# Designing a minibinder for a Bacillaceae Mu transposase domain-containing protein

Target sequence: MNKTSLITVETNQYSVPCSYVGQAVWAKIFVDRVIVVAQNQVIAEHPRSYERNQMITHLDHYLEAFIKKPRAIRDAHAFQSSDIPDVFRRFHRKMREQEGAAGDRKFIRLLLFIGKSVWKH

Starting binder sequence: GPDEYFVYRGYAYRRDADGRVTRLPIPIDPLPDDLFSPDDQVSPALAWDPDDPDARLPFPTVTAREARRLLQ

Predicted complex (target, then binder):
Amino acid sequence: MNKTSLITVETNQYSVPCSYVGQAVWAKIFVDRVIVVAQNQVIAEHPRSYERNQMITHLDHYLEAFIKKPRAIRDAHAFQSSDIPDVFRRFHRKMREQEGAAGDRKFIRLLLFIGKSVWKH
Amino acid sequence: GPDEYFVYRGYAYRRDADGRVTRLPIPIDPLPDDLFSPDDQVSPALAWDPDDPDARLPFPTVTAREARRLLQ
């Protein structure tokens, strides 16, 4: 799996939108959540994990990066671990079978269009 | 022991096992007053680049008050 756009808090990793790759950011750490701040704005919010060596991701953070390399979504941790309804996984498989990488790109654009968003508060 | 990371005067630093301190190339921005209360628990972080094989840079957690003091 491609491990990108992650920040580290203690032993766990949390995703941020891929446009922030290579930037220093601030994590604000609560008992129940981690909030990430950059450029005077909240850019991500995650439930806080007390397990070790976990990777906590939001699929929405990666969608624009997947447009550039659509096949990468197939095995991406953020996609495999996402809480996307099973009907969308079936749509993806059918589009991929019919059109290969072009099918992956159409599926990614579908996800962008329906407006799945990261919890921001 | 393992490398240590800390913030000081606008930058992040790494101390290796030999005690050698290196400044990391990425500046640390000040904490915005309207997003951080003084007692908030905060940690600087680097949003990881896929071309960097080492994805784990654990920084200490401090209060926002202490972070502002260290970055001045």

All structures and binding outcomes here come from computation, not experiment.

## Design 1

What do S43P and A47V do in the binder's fourth strand?

Prediction: Computed binding goes down sharply, and no reliable pose emerges. Originally, S43 forms a backbone hydrogen bond with target A27, and A47 pairs likewise with target G22 and Q23. Proline lacks an amide hydrogen and could break this pairing, though valine may also contribute.

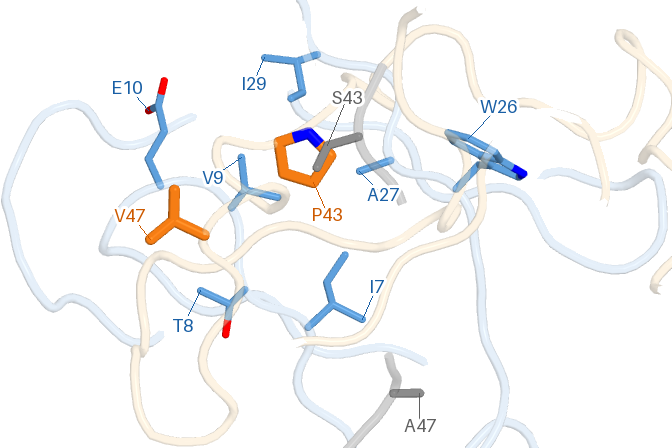
S43P and A47V overlaid on the earlier pose near target I7, W26, A27 and I29, with old side chains gray, new ones orange and target residues blue. The close-ups each come from a single predicted structure, whose polar contacts are dashed; a bond that most other predictions lack is treated as absent in the text.

## Design 2

How do the loop replacements L35I and A55S compare with the start?

Prediction: Computed binding is about the same, so the start remains the working design. I35 keeps leucine's backbone hydrogen bond to target K28 and its contact with N40, trading Q41 for V37. Either aliphatic shape seems to fit. Neither residue at binder position 55 steadily touches the target.

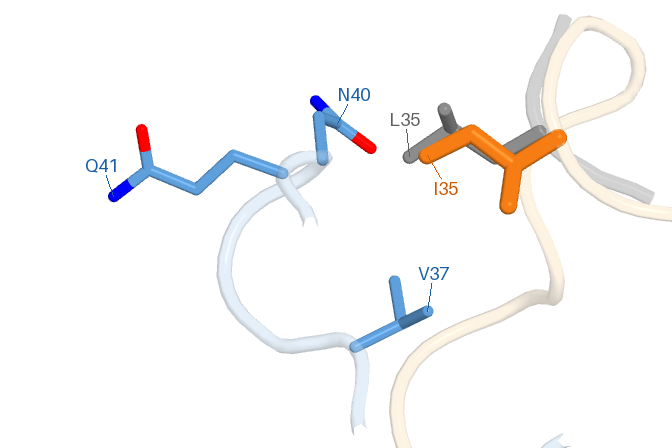
L35I beside target V37, N40 and Q41.

## Design 3

What about S43T with A55K?

Prediction: This pair comes out ahead in the prediction and becomes the working design. T43 retains the backbone bond with target A27, and K55 makes no lasting contact, so the contacts do not explain the gain. Threonine's preference for strands is one possibility.

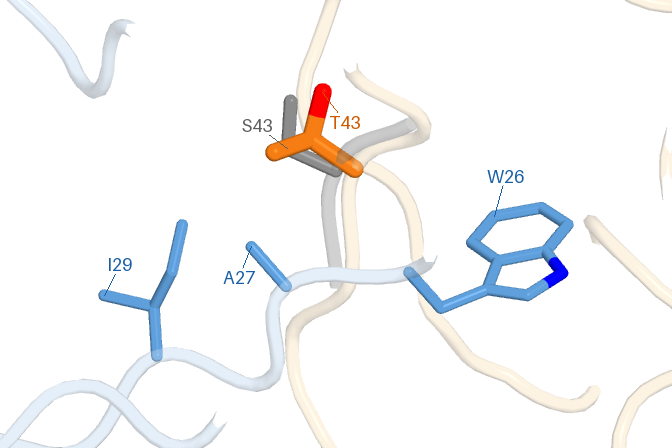
S43T beside target W26, A27 and I29.

## Design 4

What follows from making the binder more polar with I26K and V42T?

Prediction: Predicted affinity decreases greatly, leaving no dependable pose. Loop residue I26 only grazes target A24, whereas strand residue V42 rests against target W26 and K28. A hydroxyl may suit that largely nonpolar spot poorly, but the lysine's effect cannot be separated.

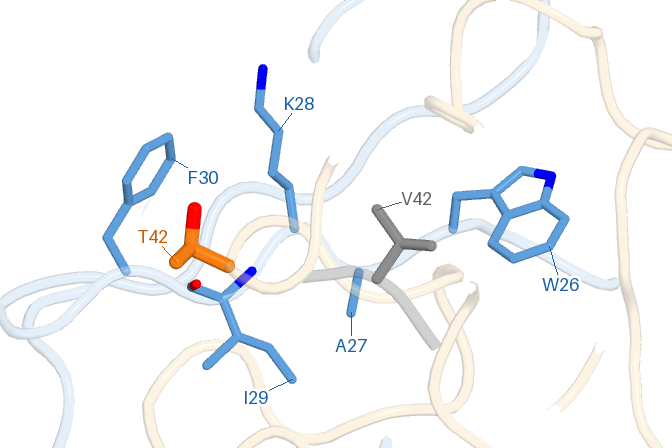
V42T overlaid on the earlier pose near target W26, K28 and F30.

## Design 5

How does the binder respond to W48Y and D54L?

Prediction: Predicted affinity increases, and both replacements enter the working design. In the strand, W48 has a backbone bond with target L6, while Y48 pairs with both S5 and L6. Binder R56 also reaches target T8. The smaller ring may let the strand settle, although L54, without steady target contact itself, could reshape its loop.

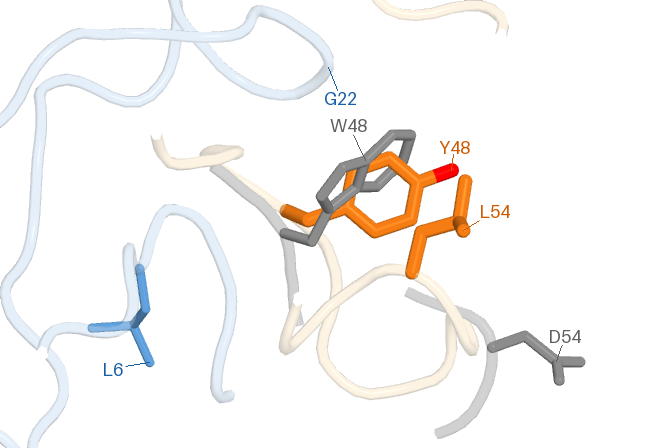
W48Y and D54L with target L6 and G22.

## Design 6

What if T43S and Y48W restore two starting residues?

Prediction: Computed binding goes down. Binder position 43 still pairs with target A27, but W48 loses the bond to target S5, and binder R56 leaves target T8. Since K55 and L54 remain, the comparison suggests that T43, Y48 or both are useful.

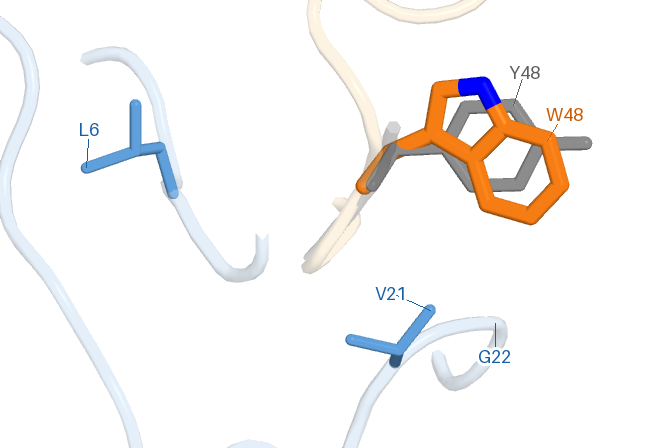
Y48W beside target L6, V21 and G22.

## Design 7

What happens with D29W and L31Q in the binder loop beside target W26?

Prediction: The variant comes out behind in the prediction. W29 exchanges aspartate's backbone bond to target W26 for packing on A24 and W26 and a hydrogen bond to the V25 backbone. Q31 only brushes W26, which leucine packs against.

Binder P30 and P32 make new contacts, but binder I28 leaves target W26, P32 leaves target N40, and L35 loses its bond to target K28. The rearranged loop apparently gives up more than it gains.

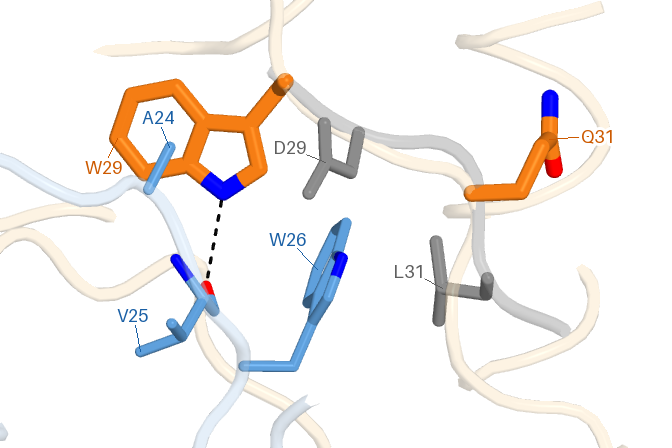
D29W and L31Q near target A24, V25 and W26, with the old binder overlaid on the new pose.

## Design 8

And if L31Q is paired with F36V?

Prediction: Predicted affinity is far lower, with no trustworthy pose. In the working design, both loop residues cover target W26, and F36 also reaches target K28 and V37. A polar amide and a shorter side chain probably strip away hydrophobic packing around the tryptophan.

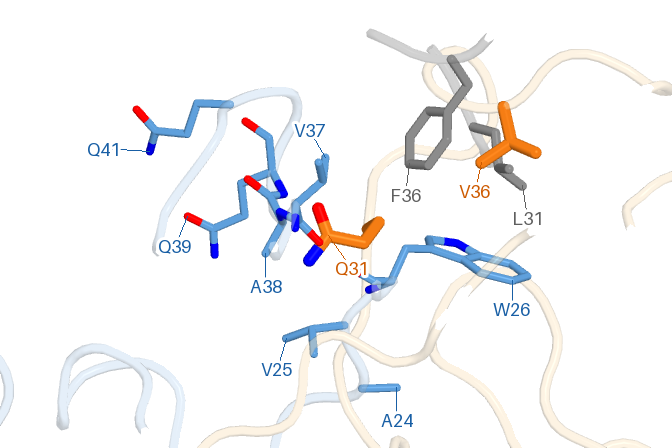
L31Q and F36V overlaid on the earlier pose near target W26, V37 and Q39.

## Design 9

Where do P32M and V42A lead?

Prediction: Computed binding goes down steeply, and the binder cannot be placed reliably. P32 ordinarily lies against target N40, and V42 against target W26 and K28. Methionine may loosen the loop, while alanine may leave a gap under the strand.

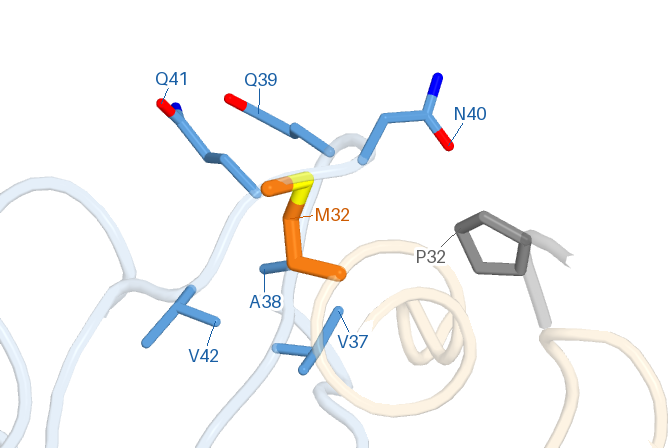
P32M overlaid on the earlier pose near target Q39, N40 and Q41.

## Design 10

What is the effect of the neighboring replacements P30V and L31A?

Prediction: The pair comes out far behind in the prediction. P30 hardly meets target W26, whereas V30 forms a backbone hydrogen bond to it, and binder T43 gains contact with target I29. However, A31 keeps little of leucine's packing on W26. Lost nonpolar surface or a floppier loop could outweigh those additions.

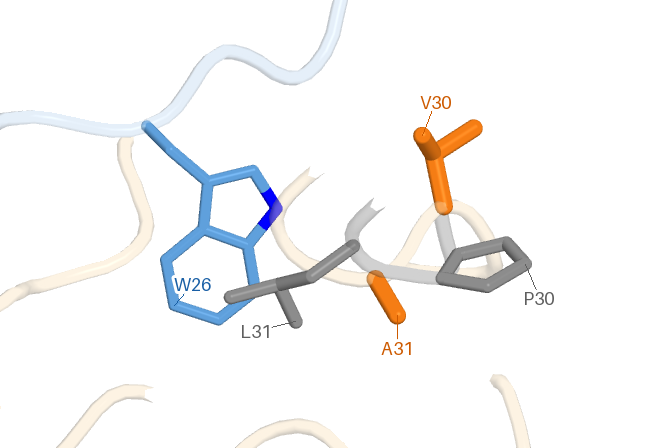
P30V and L31A beside target W26, with the old binder overlaid on the new pose.

## Design 11

How do P32H and T43I fare together?

Prediction: Predicted affinity decreases. H32 touches target N40 as proline does, and I43 adds packing on target I29 to the backbone bond with A27. Elsewhere, binder L46 loses target Q23 and binder R56 loses target T8. Removing proline's rigidity might be responsible, but neither replacement is tested alone.

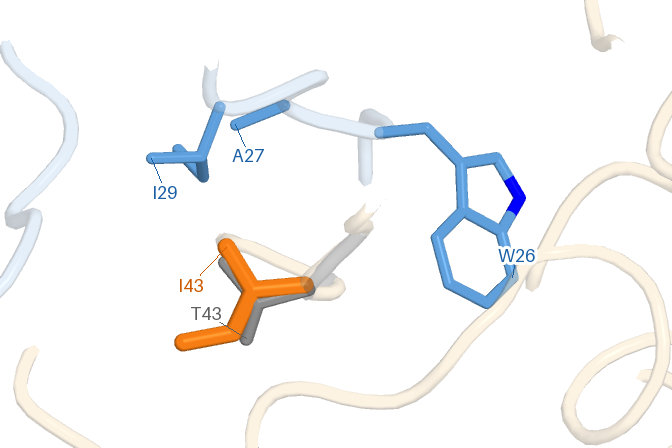
T43I beside target W26, A27 and I29.

## Design 12

What comes of changing the binder's charge with D40T and Y48R?

Prediction: Predicted affinity is lower. T40 packs against target K28 and F30 but cannot form aspartate's salt bridge with K28. R48 preserves the backbone pairing with target S5 and L6. The missing charge pair is a plausible cause, though losing the aromatic ring could matter too.

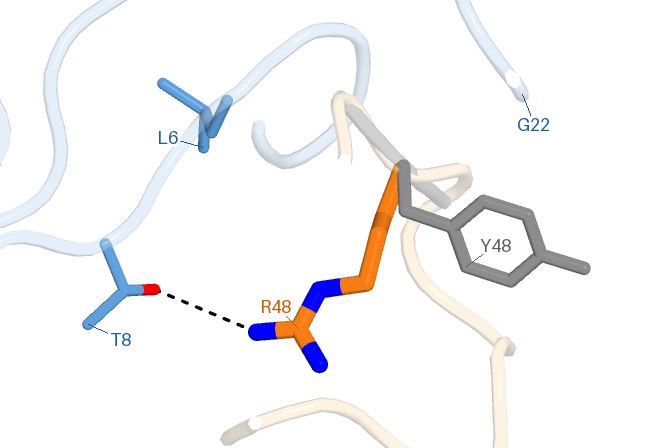
Y48R near target L6, T8 and G22.

## Design 13

What does L31A do alongside D49R?

Prediction: Computed binding goes down by a wide margin. A31 still contacts target W26, with less surface to offer. Loop residue D49 skims target K3 and T4, whereas R49 lies on V21. Binder Y48 gains packing on target L6 and a hydrogen bond to Q13, but binder D40 stops packing on target K28. Design 10 shares L31A, suggesting that leucine's bulk matters.

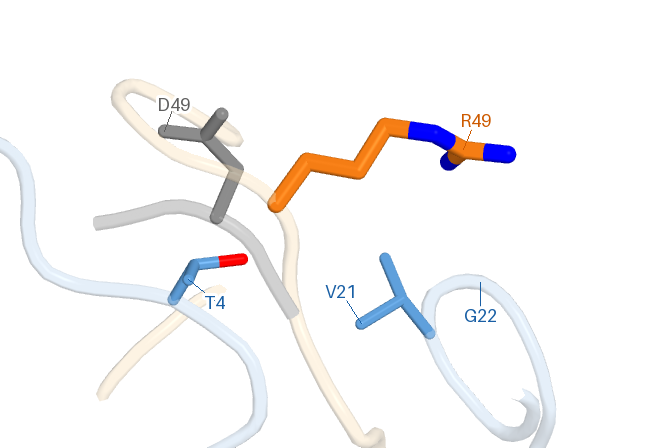
D49R near target T4, V21 and G22.

## Design 14

How does L35F work with L71R in the binder's helix?

Prediction: Predicted affinity is much lower. F35 keeps leucine's contacts and adds target V37 and V42, while R71 loses leucine's hold on target W26. Binder I28 and Y48 gain target A24 and L6, respectively, but binder F36 leaves target W26 and binder V42 leaves target K28. Disturbed packing around W26 likely costs more than the new contacts return.

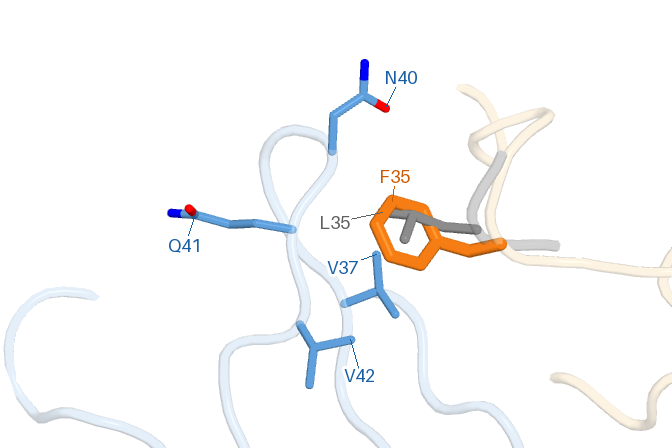
L35F among target V37, N40, Q41 and V42.

## Design 15

What results from T43I and A45Q in the pairing strand?

Prediction: Computed binding goes up, making this the working design. I43 keeps its backbone bond with target A27 and again reaches I29. Q45 retains alanine's contact with target I7 and pairing with V25, while its longer, polar side chain packs on T8 and hydrogen-bonds to that residue's backbone. Binder V7 also meets target W26. The strand seems to gain side-chain anchors without sacrificing its pairing.

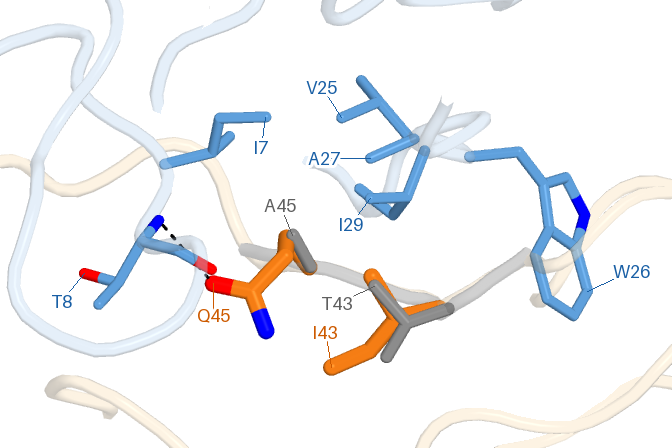
T43I and A45Q with target I7, T8, V25, A27 and I29.

## Design 16

What changes with I43T and P50D?

Prediction: Predicted affinity is essentially unchanged, and the working design stands. T43 keeps the bond with target A27 but releases I29. In the loop, D50 adds a backbone bond to proline's contact with target K3. Binder A47 gains target Y20 and Y48 gains target L6 and I7, while Q45 stops packing on target T8. These gains and losses may cancel.

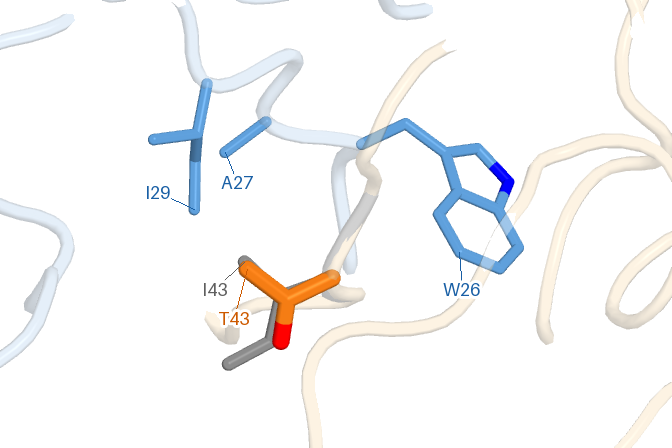
I43T beside target W26, A27 and I29.

## What does this target want from a binder?

Design 15 is the best overall, with a confidently modelled interface and much higher predicted affinity than the start. It carries S43I, A45Q, W48Y, D54L and A55K.

Final binder sequence: GPDEYFVYRGYAYRRDADGRVTRLPIPIDPLPDDLFSPDDQVIPQLAYDPDDPLKRLPFPTVTAREARRLLQ

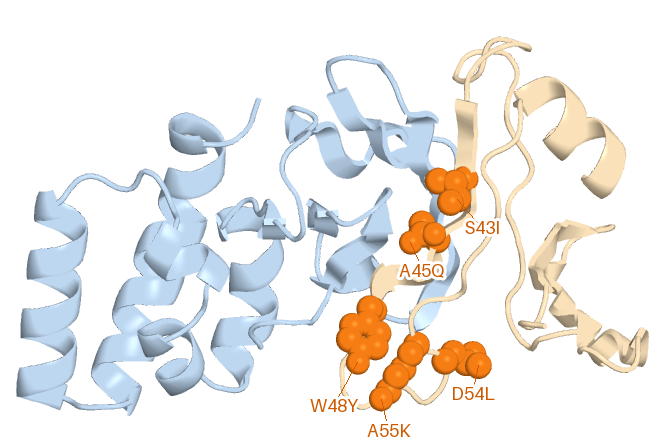
The final complex, with the target pale blue, the binder pale orange and side chains that differ from the start as orange spheres.

Because replacements come in pairs, individual preferences remain inferences. The predictions favor an intact binder strand from Q41 to Y48, pairing through its backbone with target I29, A27, V25, Q23, G22, L6 and S5. Along it, they favor beta-branched threonine or isoleucine at 43, glutamine at 45 reaching target T8, and tyrosine at 48.

They also favor hydrophobic cover for target W26, notably from binder L31, F36, V42 and L71, and an acidic residue at binder position 40 facing target K28. In the loop, proline suits binder position 32, and leucine or isoleucine suits 35.

The predictions argue against proline at binder position 43, phenylalanine at 35 combined with arginine at 71, and smaller or more polar replacements for the hydrophobic residues around target W26. Extra contacts elsewhere do not appear to compensate for disturbing that patch.